Nanobody mutations against a Nonomuraea excisionase family protein

The target is an excisionase family DNA binding protein from Nonomuraea, possibly a single domain of it: MTIEKLGDKLFATVPEVSRILRADERTIRKAIGEGQIPATKVGAIHRVPVAWLRGQALLNAPDIEVEVISSAA

The starting nanobody (VHH), numbered sequentially along the chain, is: QVQLQESGGGLVQAGGSLRLSCAASGSDVSSGLMTWYRQAPGKQREWVATMLVSGLVLYASSVEGRFTLSRDNAKNTVYLQMNSLKPEDTAVYYCNLDDRYGDYWGQGTQVTVSS

Modelled complex:
Amino acid sequence: MTIEKLGDKLFATVPEVSRILRADERTIRKAIGEGQIPATKVGAIHRVPVAWLRGQALLNAPDIEVEVISSAA
Amino acid sequence: QVQLQESGGGLVQAGGSLRLSCAASGSDVSSGLMTWYRQAPGKQREWVATMLVSGLVLYASSVEGRFTLSRDNAKNTVYLQMNSLKPEDTAVYYCNLDDRYGDYWGQGTQVTVSS
């Protein structure tokens, strides 16, 4: 997965989240189910907001261009 | 410039505890993801735990409930408290900082758990 691809996206898949957070996909899915990682489900796919990931993981390059809806309180 | 130094490894009996430290210089431990990995001889490196910038910690299932990852920002250090150690926890433990500028690794610290 490249930073350039994530930089254009508003949502990340579980495999992408796993790579960015350096944690197993099983743990990521568990954390989604427990509400620790925000996600919506579109069909069979969990979608994690890239804005949330940016705040938690800080990508190696700061070139996510589209996203940050200001985090609300 | 960014340097990570692990410490606290050693020889311990099964059932015992150790606390590993990862002290950072040149960057803050809170500025990115802090991750512990381990590698036993002849095996692939295994993910152990990741602390997110917010402080949320994700654990591998093999260590959940026994290991606790914490952060002390004043000392610029993360700690891996390892309880109820088993021989299969024997490995070199590495810390990693992944921030907006780079991906940095320590040299590793050996943990040996005897039966």

All structures here are computed, and every verdict on binding comes from a prediction of the interface rather than a measurement.

The starting nanobody is the first template, and the first design gives it L33→M and D99→I. In CDR1, L33 rests against target L21 and A57, while D99 in CDR3 only grazes the target's L58–N60 loop. The design ranks about level, so the template stays. M33 keeps both contacts and also reaches target R22, though binder T50 and D98 each lose a contact with that arginine. Methionine seems a fair substitute for leucine on this nonpolar patch.

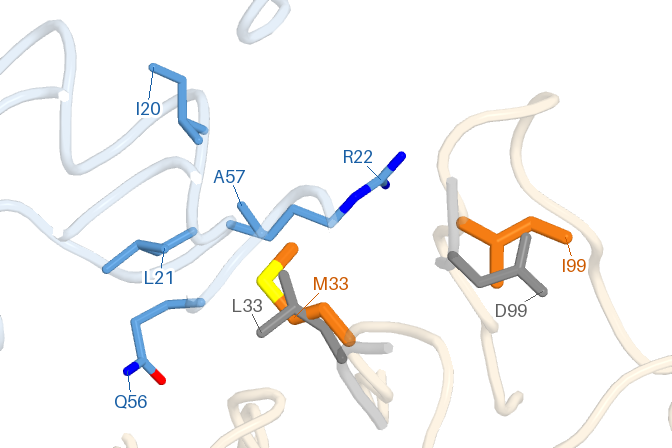
L33→M and D99→I near target L21, R22 and A57, with old side chains gray, new ones orange and target residues blue. In every panel, a dashed line is a polar contact in that particular model; some don't hold up in repeat predictions, and the text doesn't count them.

Next come T35→A in CDR1, where the threonine lies against target R22, and L58→T in CDR2, where the leucine covers target A23 and T27. Computed binding goes down sharply, and no reliable complex emerges. Both side chains shrink, which may leave gaps, but their effects cannot be separated.

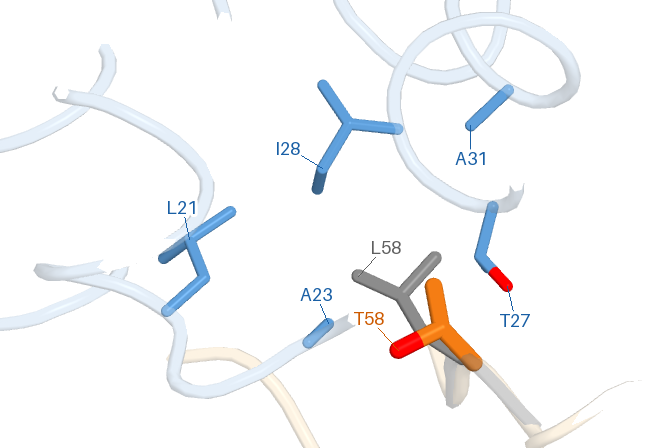
L58→T, placed on the template's pose, near target A23 and T27.

L33→K is paired with N96→S, replacing the leucine on target L21 and A57 and a CDR3 asparagine that just brushes target R22. This design ranks far lower and cannot be placed with confidence. A charge on the nonpolar patch is a plausible cause, although N96→S may contribute.

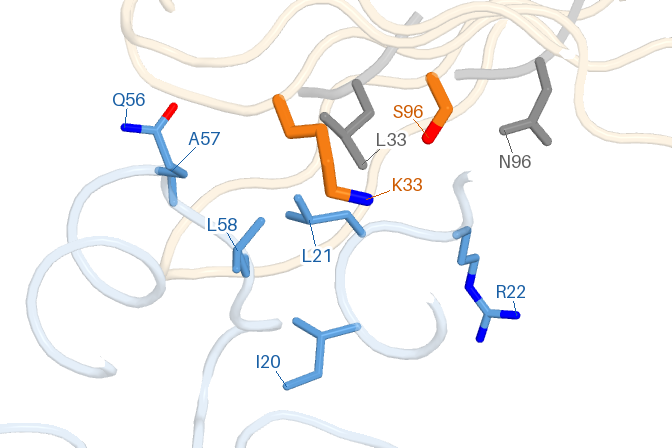
L33→K and N96→S near target L21, R22 and A57.

Another design combines L33→Y, at the same patch, with R100→S, whose CDR3 arginine skims the target's L58–A61 stretch. The modelled interface deteriorates badly, leaving the pose uncertain. R100 contributes little contact, so a ring too bulky for the leucine's space is the likelier explanation.

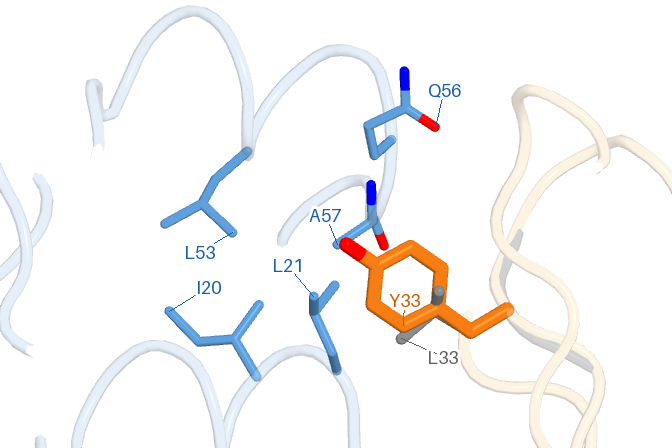
L33→Y, placed on the template's pose, near target L21 and A57.

L52→N alone changes a CDR2 leucine nestled among target L21, W52 and Q56. It is computed to be strongly unfavorable, with no dependable pose. Asparagine is close to leucine in size, so the problem is probably its polar amide facing the target's leucine and tryptophan.

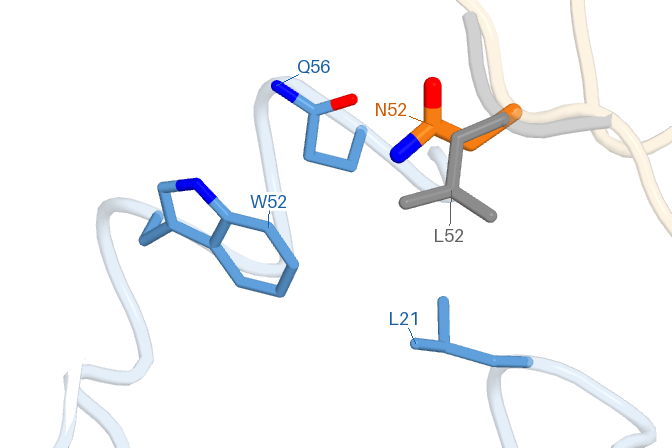
L52→N, placed on the template's pose, near target L21, W52 and Q56.

Y59→E and D99→S alter a CDR2 residue whose backbone hydrogen-bonds to target T27 and the aspartate at the fringe of the target's L58–N60 loop. Computed binding holds steady, and the template is retained. E59 makes the same bond, as a main-chain interaction allows, and S99 has only a faint contact with target L59.

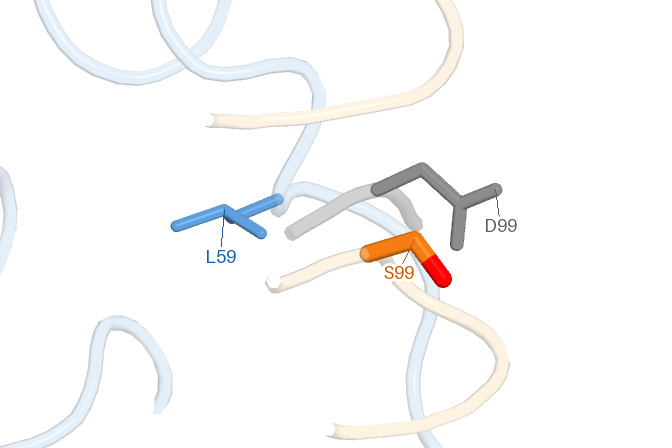
D99→S beside target L59.

D28→S changes a CDR1 residue with no lasting target contact, and L56→M a CDR2 leucine that leans on target Q36. The design ranks higher and becomes the template. S28 still has no steady partner and M56 still meets Q36, so the contacts do not explain the gain. Methionine's flexibility or the loss of a negative charge could each play a part.

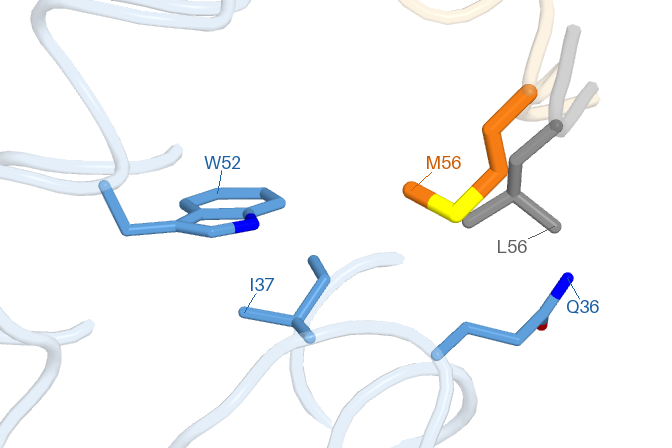
L56→M near target Q36, I37 and W52.

The following design carries V53→Q and Y59→H in CDR2. V53 sits against target Q56 and shares a backbone hydrogen bond with it, and Y59 has its backbone bond to target T27. Computed binding goes down, so neither mutation is kept. Both bonds survive and Q53 also reaches target L58, which leaves the drop unexplained.

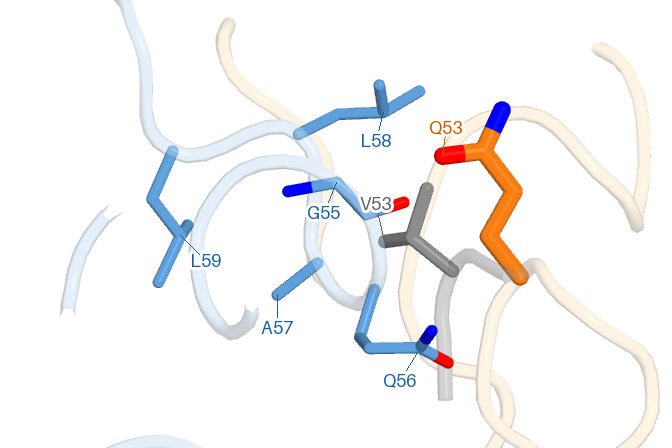
V53→Q near target Q56 and L58.

L33→R and M56→V replace the side chains facing target L21 and A57 and target Q36, respectively. The pair ranks much lower, and the prediction settles on no convincing complex. Arginine, like lysine, would bring a charge to a nonpolar spot, while the short valine may also fit poorly near Q36.

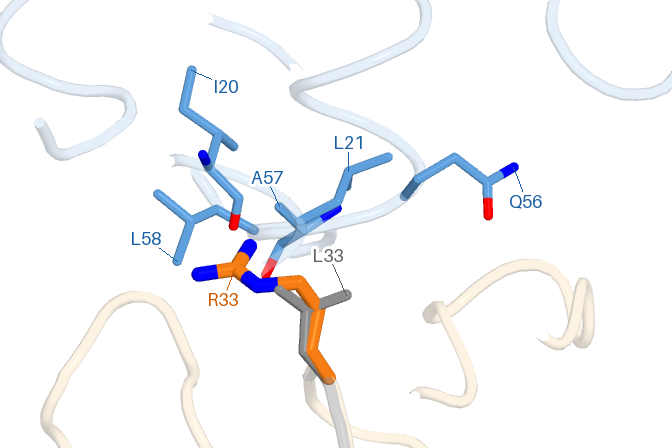
L33→R, placed on the template's pose, near target L21 and A57.

G32→Y adds a side chain in CDR1, where glycine hardly meets target A57, and L52→T shortens the leucine among target L21, W52 and Q56. The modelled interface improves, and both mutations enter the template. T52 gives up L21 and W52 but stays against Q56 and hydrogen-bonds to it, while Y32 just grazes target L58. Unlike asparagine, threonine offers a methyl group beside its polar group, which may suit this mixed surface. Either mutation could account for the gain.

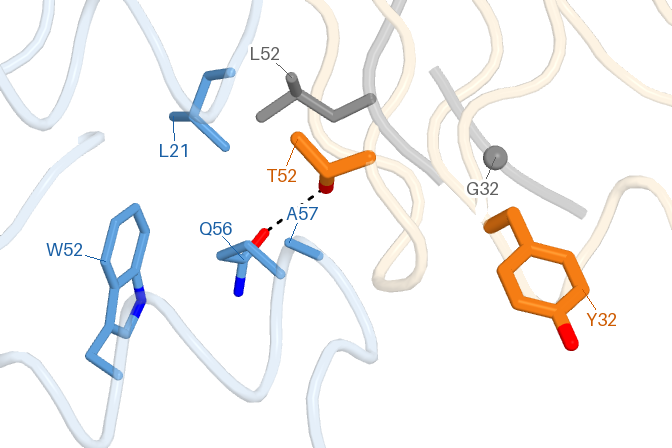
L52→T and G32→Y near target L21, W52, Q56 and A57.

In CDR2, S54→T changes a serine hydrogen-bonded to target Q56, and L58→R the leucine over target A23 and T27. Together they are computed to be very unfavorable, and the binder's placement becomes unreliable. A long, charged arginine probably fits that small patch poorly, though the added methyl at 54 could also interfere.

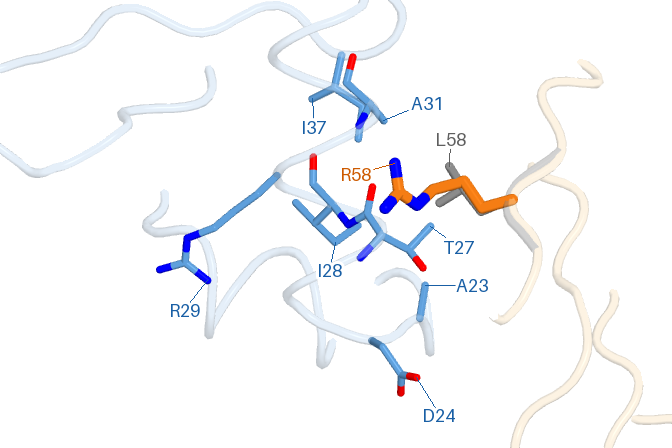
L58→R, placed on the template's pose, near target A23 and T27.

L33→P comes with D103→S, affecting the leucine on target L21 and A57 and a CDR3 aspartate salt-bridged to target R22. Computed binding falls steeply. P33 retains A57 but loses L21, and S103 is left with only a glancing contact to R22. Both the lost nonpolar contact and the lost charge pair are likely costs.

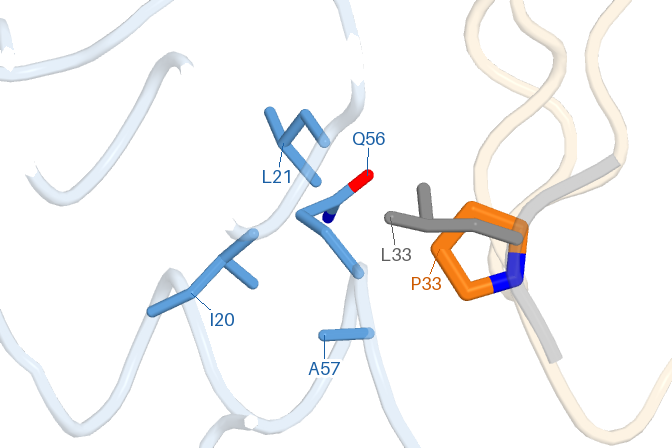
L33→P near target L21 and A57, with the template placed on the new pose.

S31→D and L33→I both lie in CDR1, where S31 lightly touches target L58 and L33 meets target L21 and A57. The ranking is essentially unchanged, as is the template. I33 keeps both partners, and D31 remains marginal beside target L58 and L59. As with methionine, a medium-sized aliphatic side chain appears sufficient at 33.

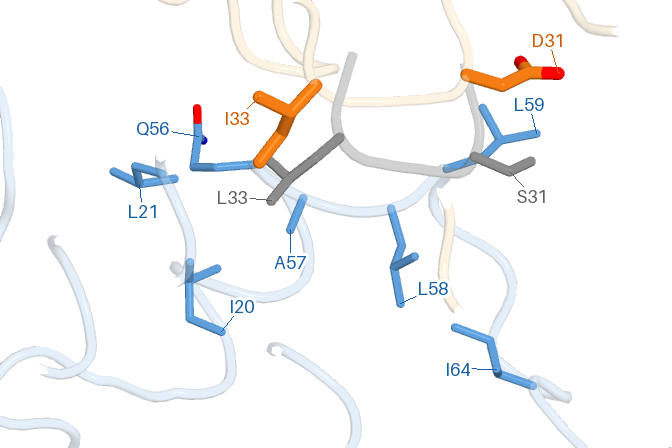
L33→I and S31→D near target L21, A57, L58 and L59.

T50→D, on its own, replaces a CDR2 threonine that hydrogen-bonds to the backbone of target L21 and R22. The design ranks far lower and yields no trustworthy pose. Threonine's hydroxyl can donate a hydrogen bond to a backbone carbonyl, whereas a charged aspartate cannot and would probably be costly to bury. The nearby arginine does not appear to compensate.

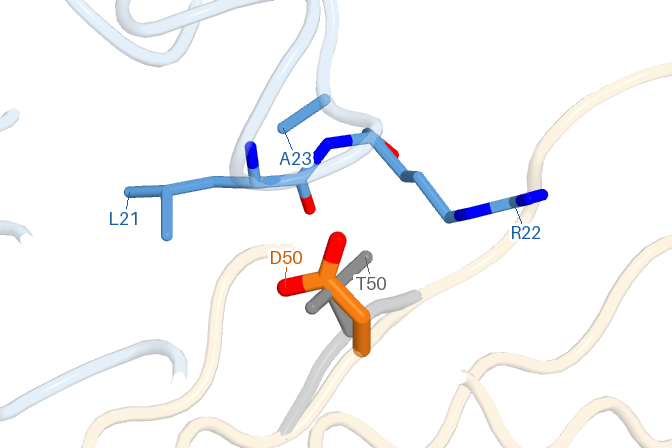
T50→D, placed on the template's pose, near target L21, R22 and A23.

Y32→R is another single mutation, at the tyrosine that grazes target L58. Computed binding goes up, and this design takes over as the template. R32 now lies firmly against that leucine, presumably through the aliphatic part of its long side chain. Target D63 is nearby and may favor a positive charge, but no salt bridge is seen.

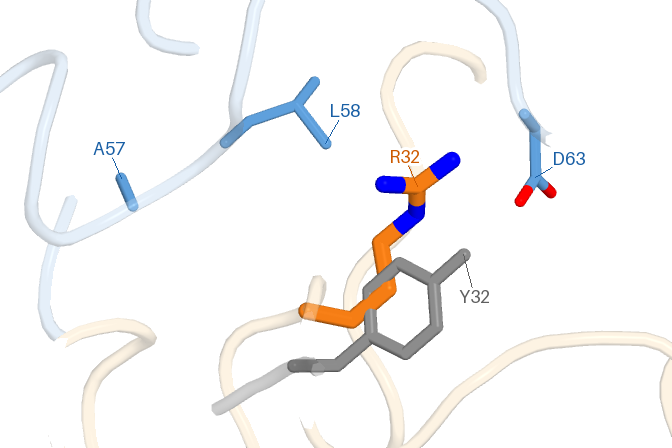
Y32→R near target A57, L58 and D63.

S28→H revisits the CDR1 position that has no stable contact with the target. The modelled interface neither improves nor deteriorates, and serine stays. H28 finds no steady partner either, consistent with a position outside the interface.

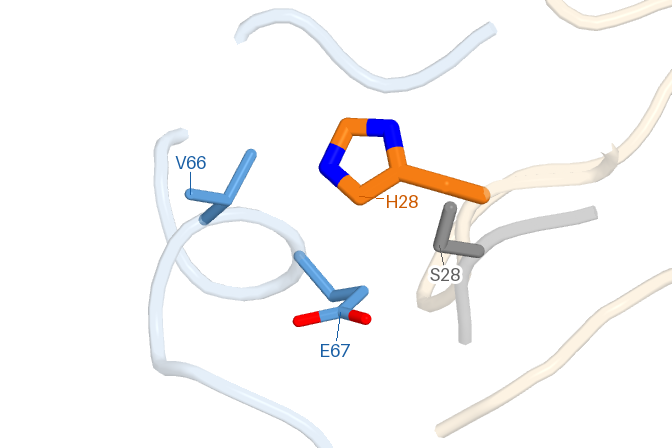
S28→H with target V66 and E67.

T50→L and L58→A change the threonine bonded to the backbone of target L21 and the leucine over target A23 and T27. The modelled interface deteriorates severely, with no credible placement. Leucine, like aspartate, lacks the hydroxyl at 50, and alanine would cover little of the patch at 58. Either loss might be enough.

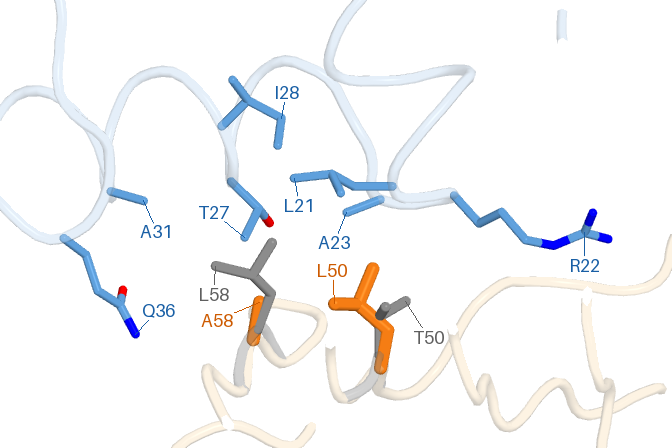
L58→A and T50→L, placed on the template's pose, near target L21, R22, A23 and T27.

T52→Y and D98→E enlarge the threonine bonded to target Q56 and a CDR3 aspartate salt-bridged to target R22. This combination ranks much lower. Y52 trades the Q56 bond for one to the backbone of target L21, and E98 keeps the salt bridge. However, binder T35, Y37 and W47 each lose an interaction with R22, suggesting that the larger side chains disturb its seating.

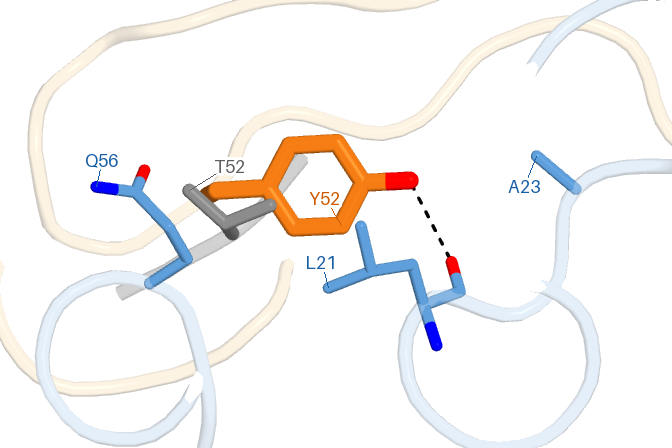
T52→Y near target L21, A23 and Q56.

T35→W replaces the threonine against target R22, while T52→L restores leucine in place of the threonine bonded to target Q56. Computed binding goes down, and the template stands. W35 contacts target L21 and R22 and bonds to the L21 backbone, and L52 regains target L21 and W52. Binder N96 gains a hydrogen bond to R22, but Y37 loses its own and L33 loses contact with it. Tryptophan may crowd the arginine, or the missing T52 bond may matter.

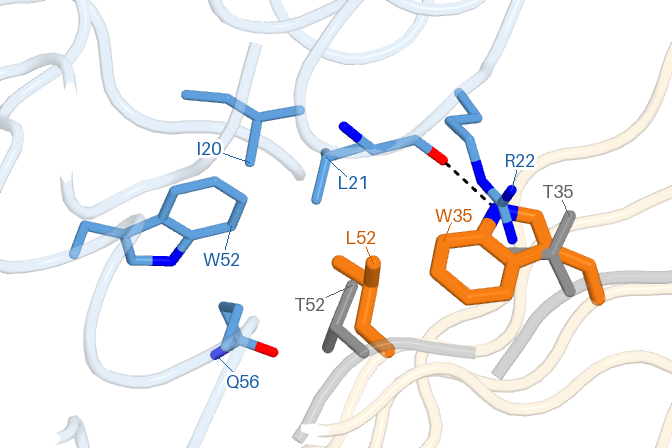
T52→L and T35→W near target L21, R22, W52 and Q56.

The best design overall is the template produced by Y32→R, which differs from the start by D28→S, G32→R, L52→T and L56→M. It ranks far higher than the starting nanobody, and its predicted interface is moderately confident. Its sequence is: QVQLQESGGGLVQAGGSLRLSCAASGSSVSSRLMTWYRQAPGKQREWVATMTVSGMVLYASSVEGRFTLSRDNAKNTVYLQMNSLKPEDTAVYYCNLDDRYGDYWGQGTQVTVSS

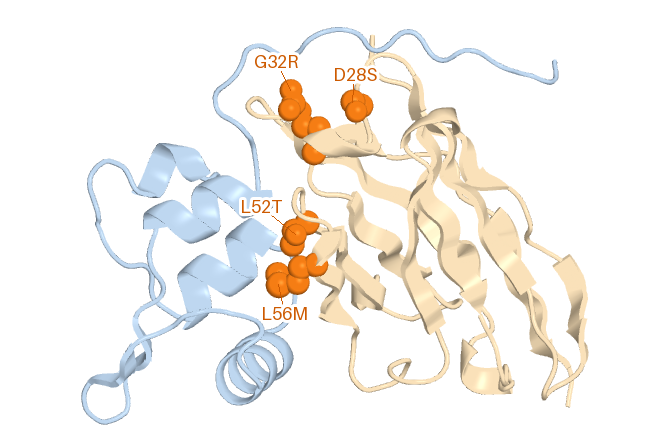
The final complex, with the target pale blue, the binder pale orange and side chains that differ from the start as orange spheres.

The predictions favor a binder that surrounds target R22. Binder D98 and D103 supply salt bridges, framework Y37 a hydrogen bond, and L33, T35 and W47 close contact. W47 also bonds to the arginine's backbone and extends over target A23, D24 and T27. Beside it, binder position 50 appears to need threonine's small, neutral hydroxyl for the backbone of target L21, and framework E64 pairs with target K30 farther out.

The modelled interface also favors medium-sized aliphatic side chains: leucine, isoleucine or methionine at binder 33 against target L21, and leucine at binder 58 over target A23 and T27. Target Q56 is served by hydrogen bonds from binder T52, S54 and the V53 backbone. Binder M56 lies against target Q36, I37 and W52, and R32 against target L58. Binder positions 28, 31 and 99 look tolerant.

On the computed evidence, the clearest things to avoid are aspartate at binder 50 and asparagine at 52, each tested alone. Charge, an aromatic ring or proline at 33, shorter or charged residues at 58, and added bulk or lost charge around target R22 also look unfavorable, though these appear only in paired mutations.